The target was a helix-turn-helix transcriptional regulator from the Bacteroidota/Chlorobiota group.

Target sequence: MATDTIYPTGPIENFIHQVTALQQFRKKHERRFEELTEREKEILSLIADGMNNPSIADDLDISRATVQNHRARVRDKLNINSQTGYIKYALAYDLIEF

Starting minibinder sequence: SEEKEMIVMKLALYAEAMEVLFNLDDEDDDDDDDDDDDDDDDDGEDIRARTRAIKFAYAGMKQLMEEYPDYIDEIIEEVLREQS

Every structure and outcome described here was computed, and none was measured in an assay.

## Mutant 1

Glu82→Gln, in the binder's third helix, left predicted binding about the same. The glutamate had only grazed target Thr3, Asp4 and Thr5, and the glutamine grazed Thr9 instead. With so little contact, the charge here probably mattered little. The starting design remained the incumbent.

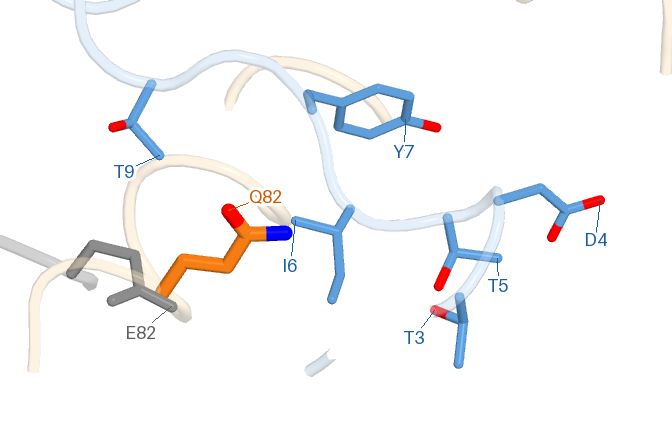
Glu82→Gln near target Thr3, Asp4, Thr5 and Thr9, with the old side chain in gray, the new one in orange and target residues in blue. Each close-up shows one of several predicted models, with close polar atoms joined by dashes; a bond that most other predictions lack is treated as absent in the text.

## Mutant 2

Asp32→Glu in the binder's acidic loop, paired with Val79→Asn in helix 3, scored level with the incumbent. The loop residue gave up a marginal contact with target Arg75. The binder shifted, and Asn79 packed against target Ile12 and Ile16 as valine had, but no longer against Glu13. Neither mutation was kept.

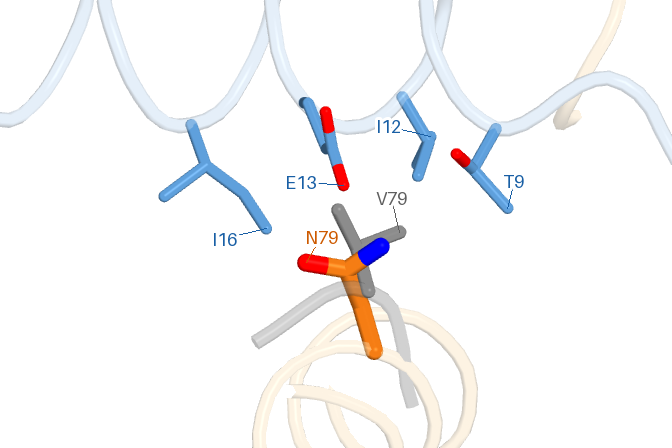
Val79→Asn with target Ile12, Glu13 and Ile16.

## Mutant 3

Ala15→Lys, in the binder's first helix, was disfavored by the calculation. The alanine had rested against target Asn14 and Phe15, with its backbone hydrogen-bonded to Asn14. The mutant could not be placed reliably on the target, suggesting that a long, charged side chain did not fit where the two helices met.

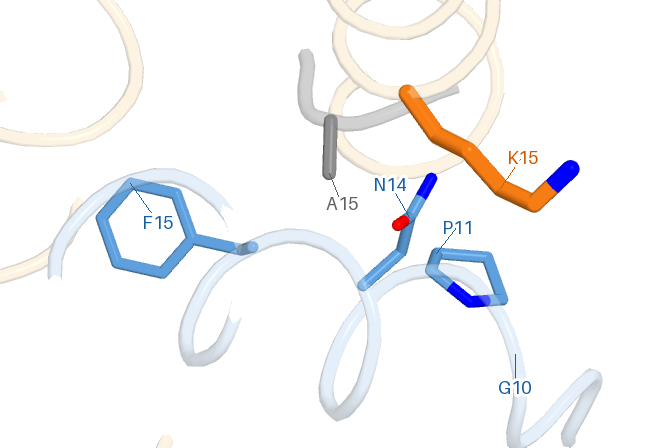
Ala15→Lys with target Pro11, Asn14 and Phe15.

## Mutant 4

Gln83→Leu, in binder helix 3, made no appreciable difference to the prediction. Both side chains packed against target Glu13, so this contact apparently did not require a polar group. Glutamine was retained.

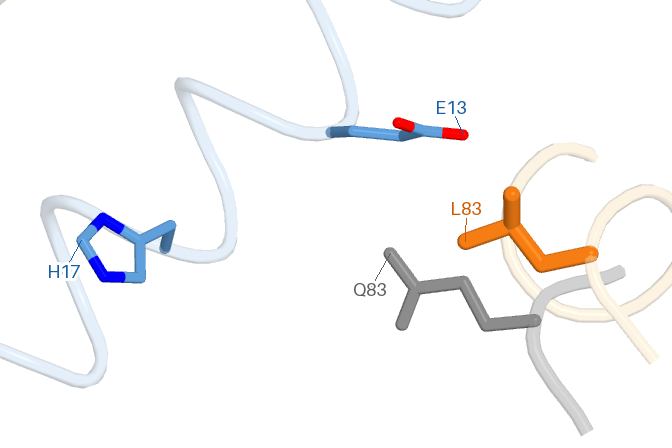
Gln83→Leu with target Glu13 and His17.

## Mutant 5

Ala15→Ser, in binder helix 1, was predicted to improve binding. Serine preserved the packing against target Asn14 and Phe15 and added a hydrogen bond to the backbone of Pro11, while its own backbone bonded to Gln18 in place of Asn14. The hydroxyl probably supplied a polar contact with little added bulk. This mutant became the incumbent.

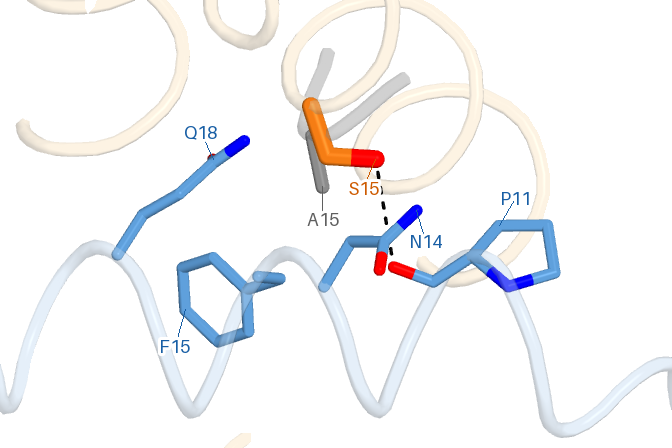
Ala15→Ser with target Pro11, Asn14, Phe15 and Gln18.

## Mutant 6

Lys55→Arg, in binder helix 2, came out behind in the prediction. Arginine kept the salt bridge to target Asp49 and the packing on Ile96, but lost the packing on Asp49. The binder also moved, taking its Leu21 off target Thr84 and Lys88. Preserving the charge was not enough, perhaps because the broader guanidinium group needed a different fit.

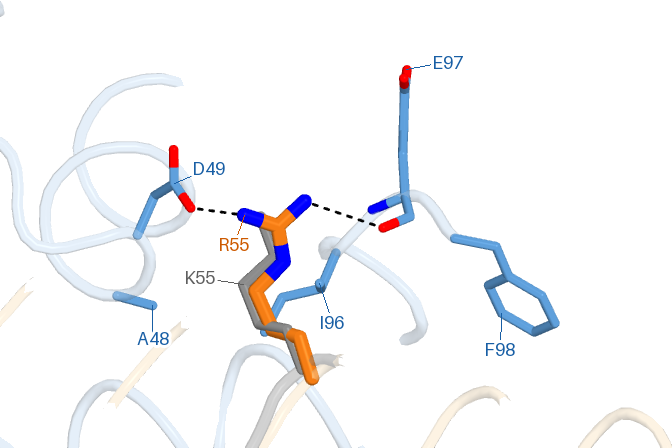
Lys55→Arg with target Asp49, Ile96 and Phe98.

## Mutant 7

Val79→Ile, in binder helix 3, scored below the incumbent. The larger side chain reached target Glu13 as well as Ile12. Elsewhere, binder Glu78 lost its hydrogen bond to target Tyr7, and binder Ser15 and Lys55 lost packing on target Asn14 and Asp49, respectively. The extra carbon may have cost more at other sites than it gained locally.

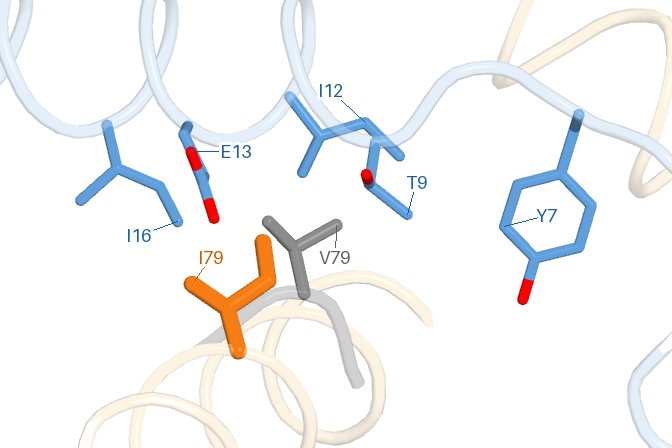
Val79→Ile with target Tyr7, Ile12 and Glu13.

## Mutant 8

With Ser15→Glu in helix 1 and Arg48→Ile in helix 2, the binder was far less likely to bind, by the model. Serine had fitted closely against the target helix bearing Pro11 and Asn14, and arginine had packed on target Gly50 and hydrogen-bonded to its backbone. No dependable binding arrangement emerged. Crowding at position 15 would agree with the lysine result, but the two mutations were not separated.

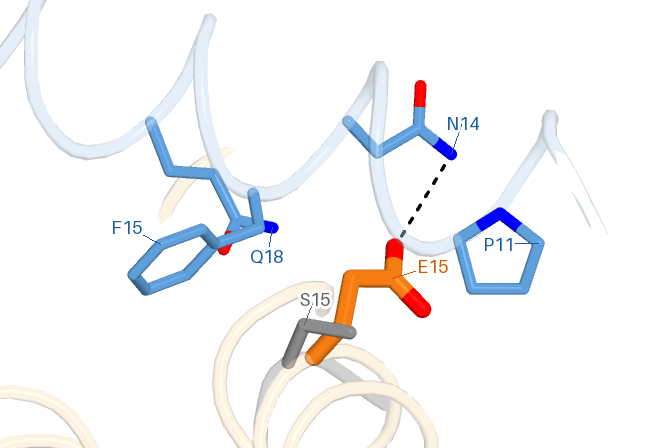
Ser15→Glu with target Pro11, Asn14, Phe15 and Gln18.

## Mutant 9

Leu11→Tyr in binder helix 1, together with Glu78→Ala in helix 3, was strongly disfavored by the calculation. Leucine had packed against target Ile12 and Phe15, and glutamate had hydrogen-bonded to Tyr7. The mutant's position on the target was uncertain. A bulky phenol in the hydrophobic patch, the loss of the hydrogen-bonding side chain, or both could have been responsible.

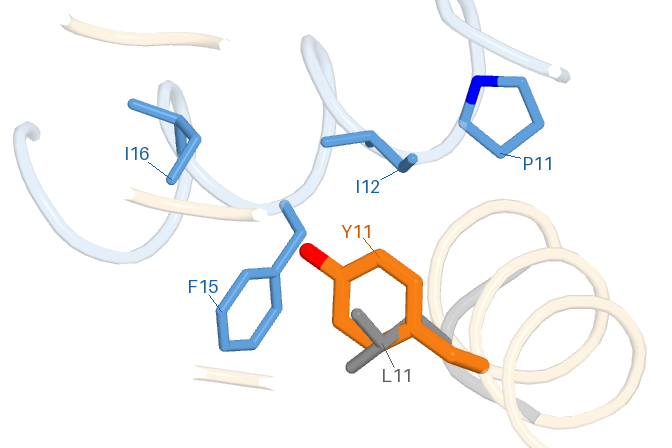
Leu11→Tyr with target Pro11, Ile12, Phe15 and Ile16.

## Mutant 10

For Arg48→Gln, in binder helix 2, the prediction was essentially unchanged. Glutamine still packed on target Gly50 but made no hydrogen bond to its backbone. Neither that bond nor the positive charge therefore seemed essential. Arginine stayed.

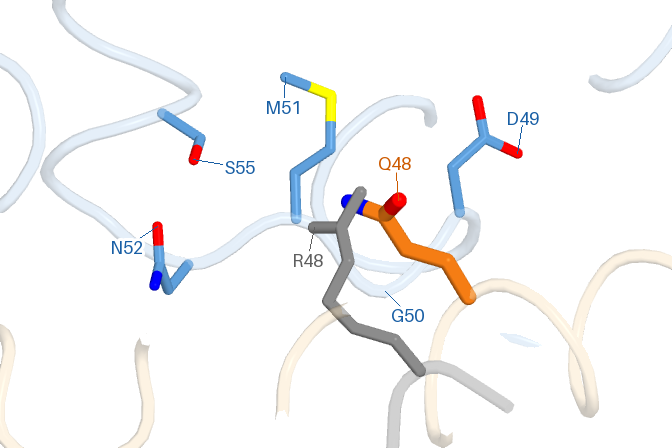
Arg48→Gln with target Asp49, Gly50 and Met51.

## Mutant 11

Asp30→Ser, in the binder's acidic loop, was neutral in the calculation and was not adopted. Aspartate had only brushed target Arg71 and Asn81, and serine brushed Asn81 alone. This charge appeared to contribute little.

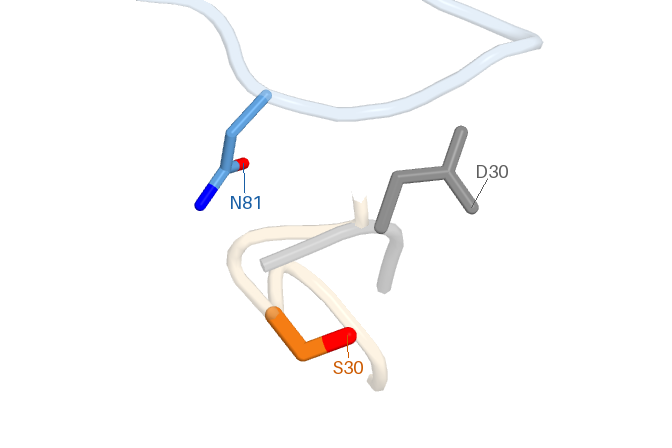
Asp30→Ser near target Asn81, with the old binder laid onto the new pose.

## Mutant 12

Asp35→Asn, in the same binder loop, also scored about even with the incumbent and was set aside. The aspartate's backbone had hydrogen-bonded to target Gln68, whereas asparagine had no consistent partner. The bond was probably incidental, as might be expected of a flexible loop.

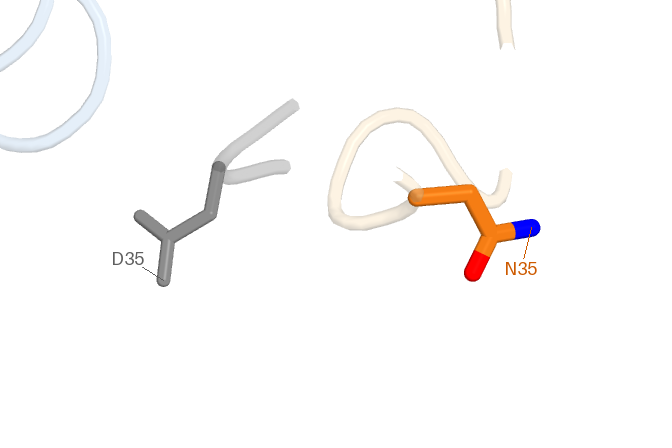
Asp35→Asn, with the old binder laid onto the new pose and no target residue close enough to be drawn.

## Mutant 13

Glu19→Leu in binder helix 1 and Glu78→Val in helix 3 were together predicted to impair binding. Leu19 lost the hydrogen bond to target Asn14 and made only glancing contact, while Val78 replaced the hydrogen bond to target Tyr7 with packing. The binder shifted, with its Phe22 taking over from Leu21 on target Thr84 and Ile87. The hydrophobic side chains apparently did not compensate for the two bonds, although neither mutation could be blamed individually.

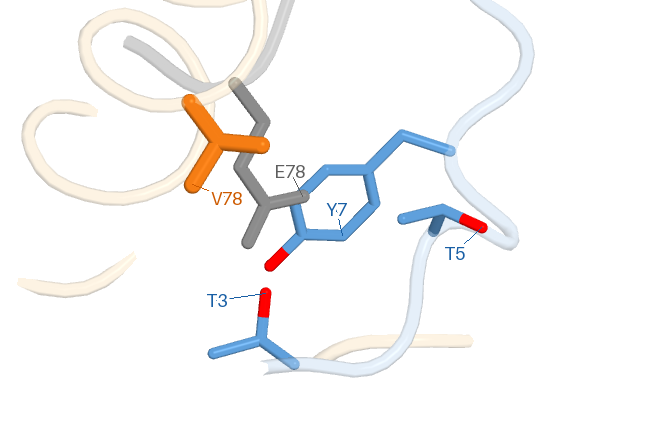
Glu78→Val with target Thr3, Thr5 and Tyr7.

## Mutant 14

Ser15→Phe with Leu24→Glu, both in binder helix 1, came out far behind in the prediction. Leu24 had no regular target contact, whereas Ser15 had been hydrogen-bonded to the backbone of target Pro11. As with lysine and glutamate at position 15, the model found no convincing complex. The aromatic ring was probably too large, though an effect of Glu24 could not be excluded.

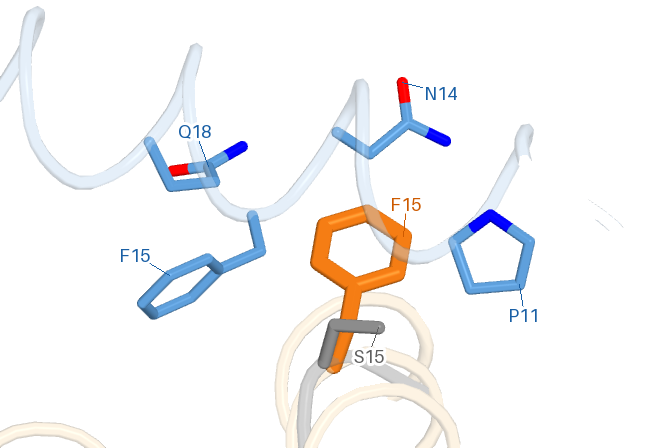
Ser15→Phe with target Pro11, Asn14, Phe15 and Gln18.

## Mutant 15

Asp25→Leu in binder helix 1, combined with Gly44→Tyr in helix 2, was favored by the calculation. Neither original residue had touched the target consistently. Tyr44 packed against target Met51 and Asn52 and hydrogen-bonded to Ser55, while Leu25 lightly touched target Gln83, Thr84 and Ile87, near where binder Leu21 lost its contacts. Tyrosine's ring and hydroxyl plausibly extended the interface, but only the pair was tested. Both mutations entered the incumbent.

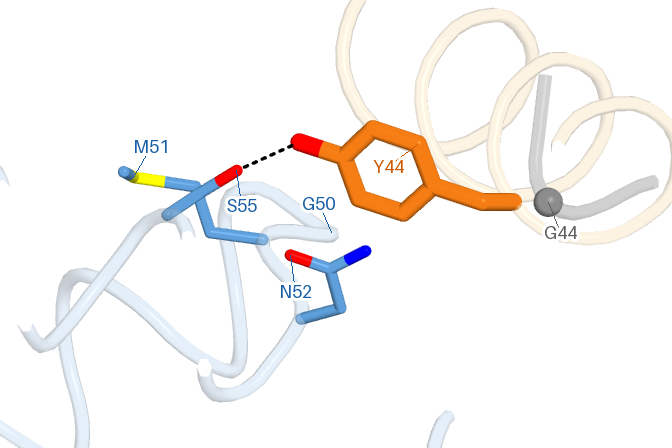
Gly44→Tyr with target Met51, Asn52 and Ser55.

## Mutant 16

Asp32→Gln in the binder's loop and Gln83→Glu in helix 3 together scored far below the incumbent. The loop residue lost its packing on target Asn81. Binder Gln83 had packed on and hydrogen-bonded to target Glu13, and its replacement put two negative charges close together. Repulsion was a likely cause and would fit the earlier tolerance of uncharged leucine, although the loop mutation may have contributed.

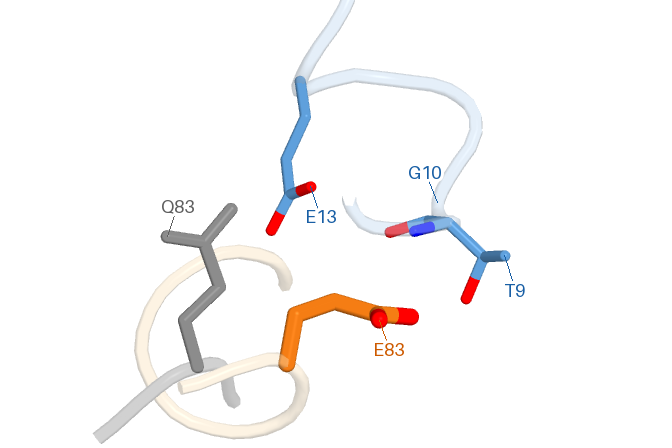
Gln83→Glu with target Thr9, Gly10 and Glu13.

## Mutant 17

Thr51→Ser, in binder helix 2, made binding more likely, by the model. Threonine had packed against target Asp49, Gly50 and Ile87. Serine kept only the Asp49 contact but formed a hydrogen bond to target Gln83, and binder Phe22 and Leu25 gained packing on target Lys88 and Thr84, respectively. Removing the methyl group may have let the hydroxyl reach a partner. The mutant became the incumbent.

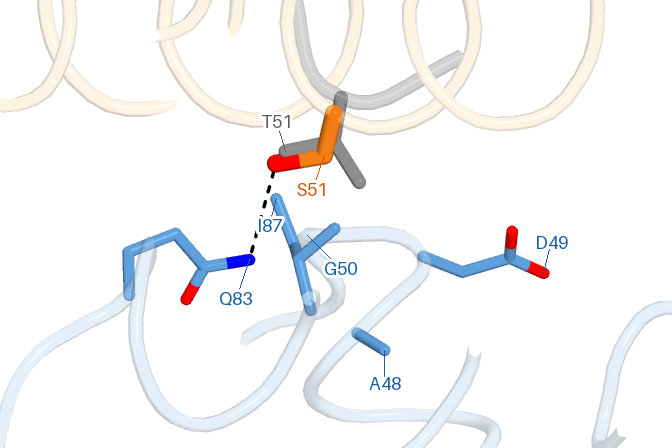
Thr51→Ser with target Asp49, Gly50, Gln83 and Ile87.

## Mutant 18

Glu19→Asn, in binder helix 1, neither helped nor hurt in the prediction and was not kept. The shorter side chain lost the hydrogen bond to target Asn14 and only skimmed Asn14 and Gln18. That bond thus seemed dispensable, suggesting that its loss alone did not explain the result for mutant 13.

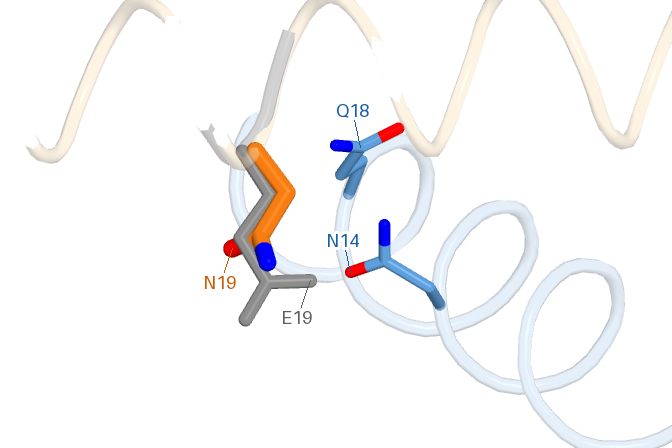
Glu19→Asn with target Asn14 and Gln18.

## Mutant 19

Arg48→Trp in binder helix 2, with Arg81→Glu in helix 3, was predicted to weaken binding. Despite its size, tryptophan packed only on target Gly50, where arginine had also reached Met51. Position 81 had no stable target contact in either form, and binder Ile76 lost its packing on target Phe15. These small differences did not clearly explain the outcome or show which mutation caused it.

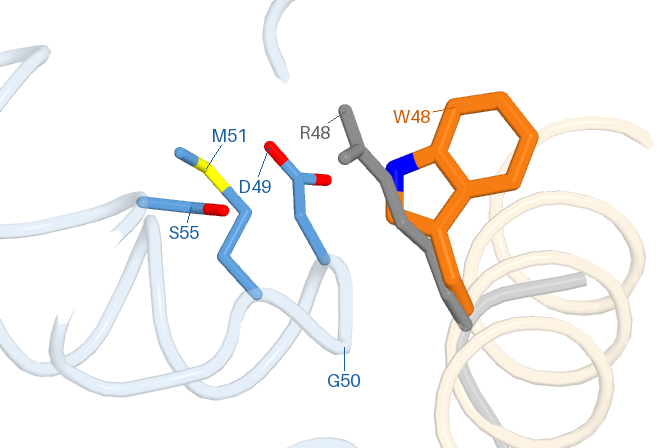
Arg48→Trp with target Asp49, Gly50 and Met51.

## The best design

Mutant 17 was the best design overall, carrying Ala15→Ser, Asp25→Leu, Gly44→Tyr and Thr51→Ser. It scored far above the starting design, and its interface was predicted with confidence.

Final sequence: SEEKEMIVMKLALYSEAMEVLFNLLDEDDDDDDDDDDDDDDDDYEDIRARSRAIKFAYAGMKQLMEEYPDYIDEIIEEVLREQS

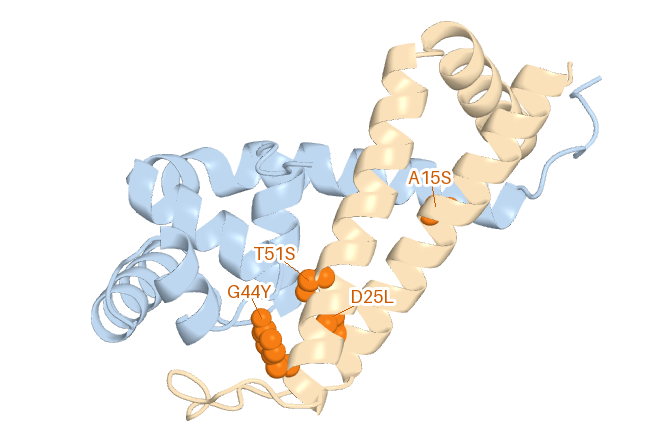
The whole final complex, with the target in pale blue, the binder in pale orange and side chains that differ from the start as orange spheres.

## What the predictions favored

The best modelled interface covered two largely hydrophobic areas of the target. Binder Val8, Leu11, Met61, Met65, Ile76 and Val79 packed on the patch formed by target Ile12, Phe15, Ile16 and Val19. Binder Phe22, Ile54, Phe56, Tyr58 and Ala59 covered target Ile87, Leu91, Ile96 and Phe98. Most of these positions were never varied, so their importance was inferred from contacts alone.

The predictions favored small hydroxyl side chains at two binder positions: Ser15, bonding to the backbone of target Pro11, and Ser51, bonding to target Gln83. They also favored the combination of Tyr44, against target Met51, Asn52 and Ser55, with Leu25 near target Thr84. Binder Lys55 and Lys62 supplied positive charges opposite target Asp49 and Asp94, and binder Glu78 hydrogen-bonded to target Tyr7. An uncharged side chain suited binder position 83, beside target Glu13. Single substitutions at binder positions 19, 30, 35, 48 and 82 made little difference.

The calculations argued against large side chains at binder position 15 and against even conservative enlargement of Lys55 to arginine or Val79 to isoleucine. With less certainty, because the mutations came in pairs, they also disfavored tyrosine at binder position 11, nonpolar replacements for Arg48 or Glu78, and a negative charge facing target Glu13.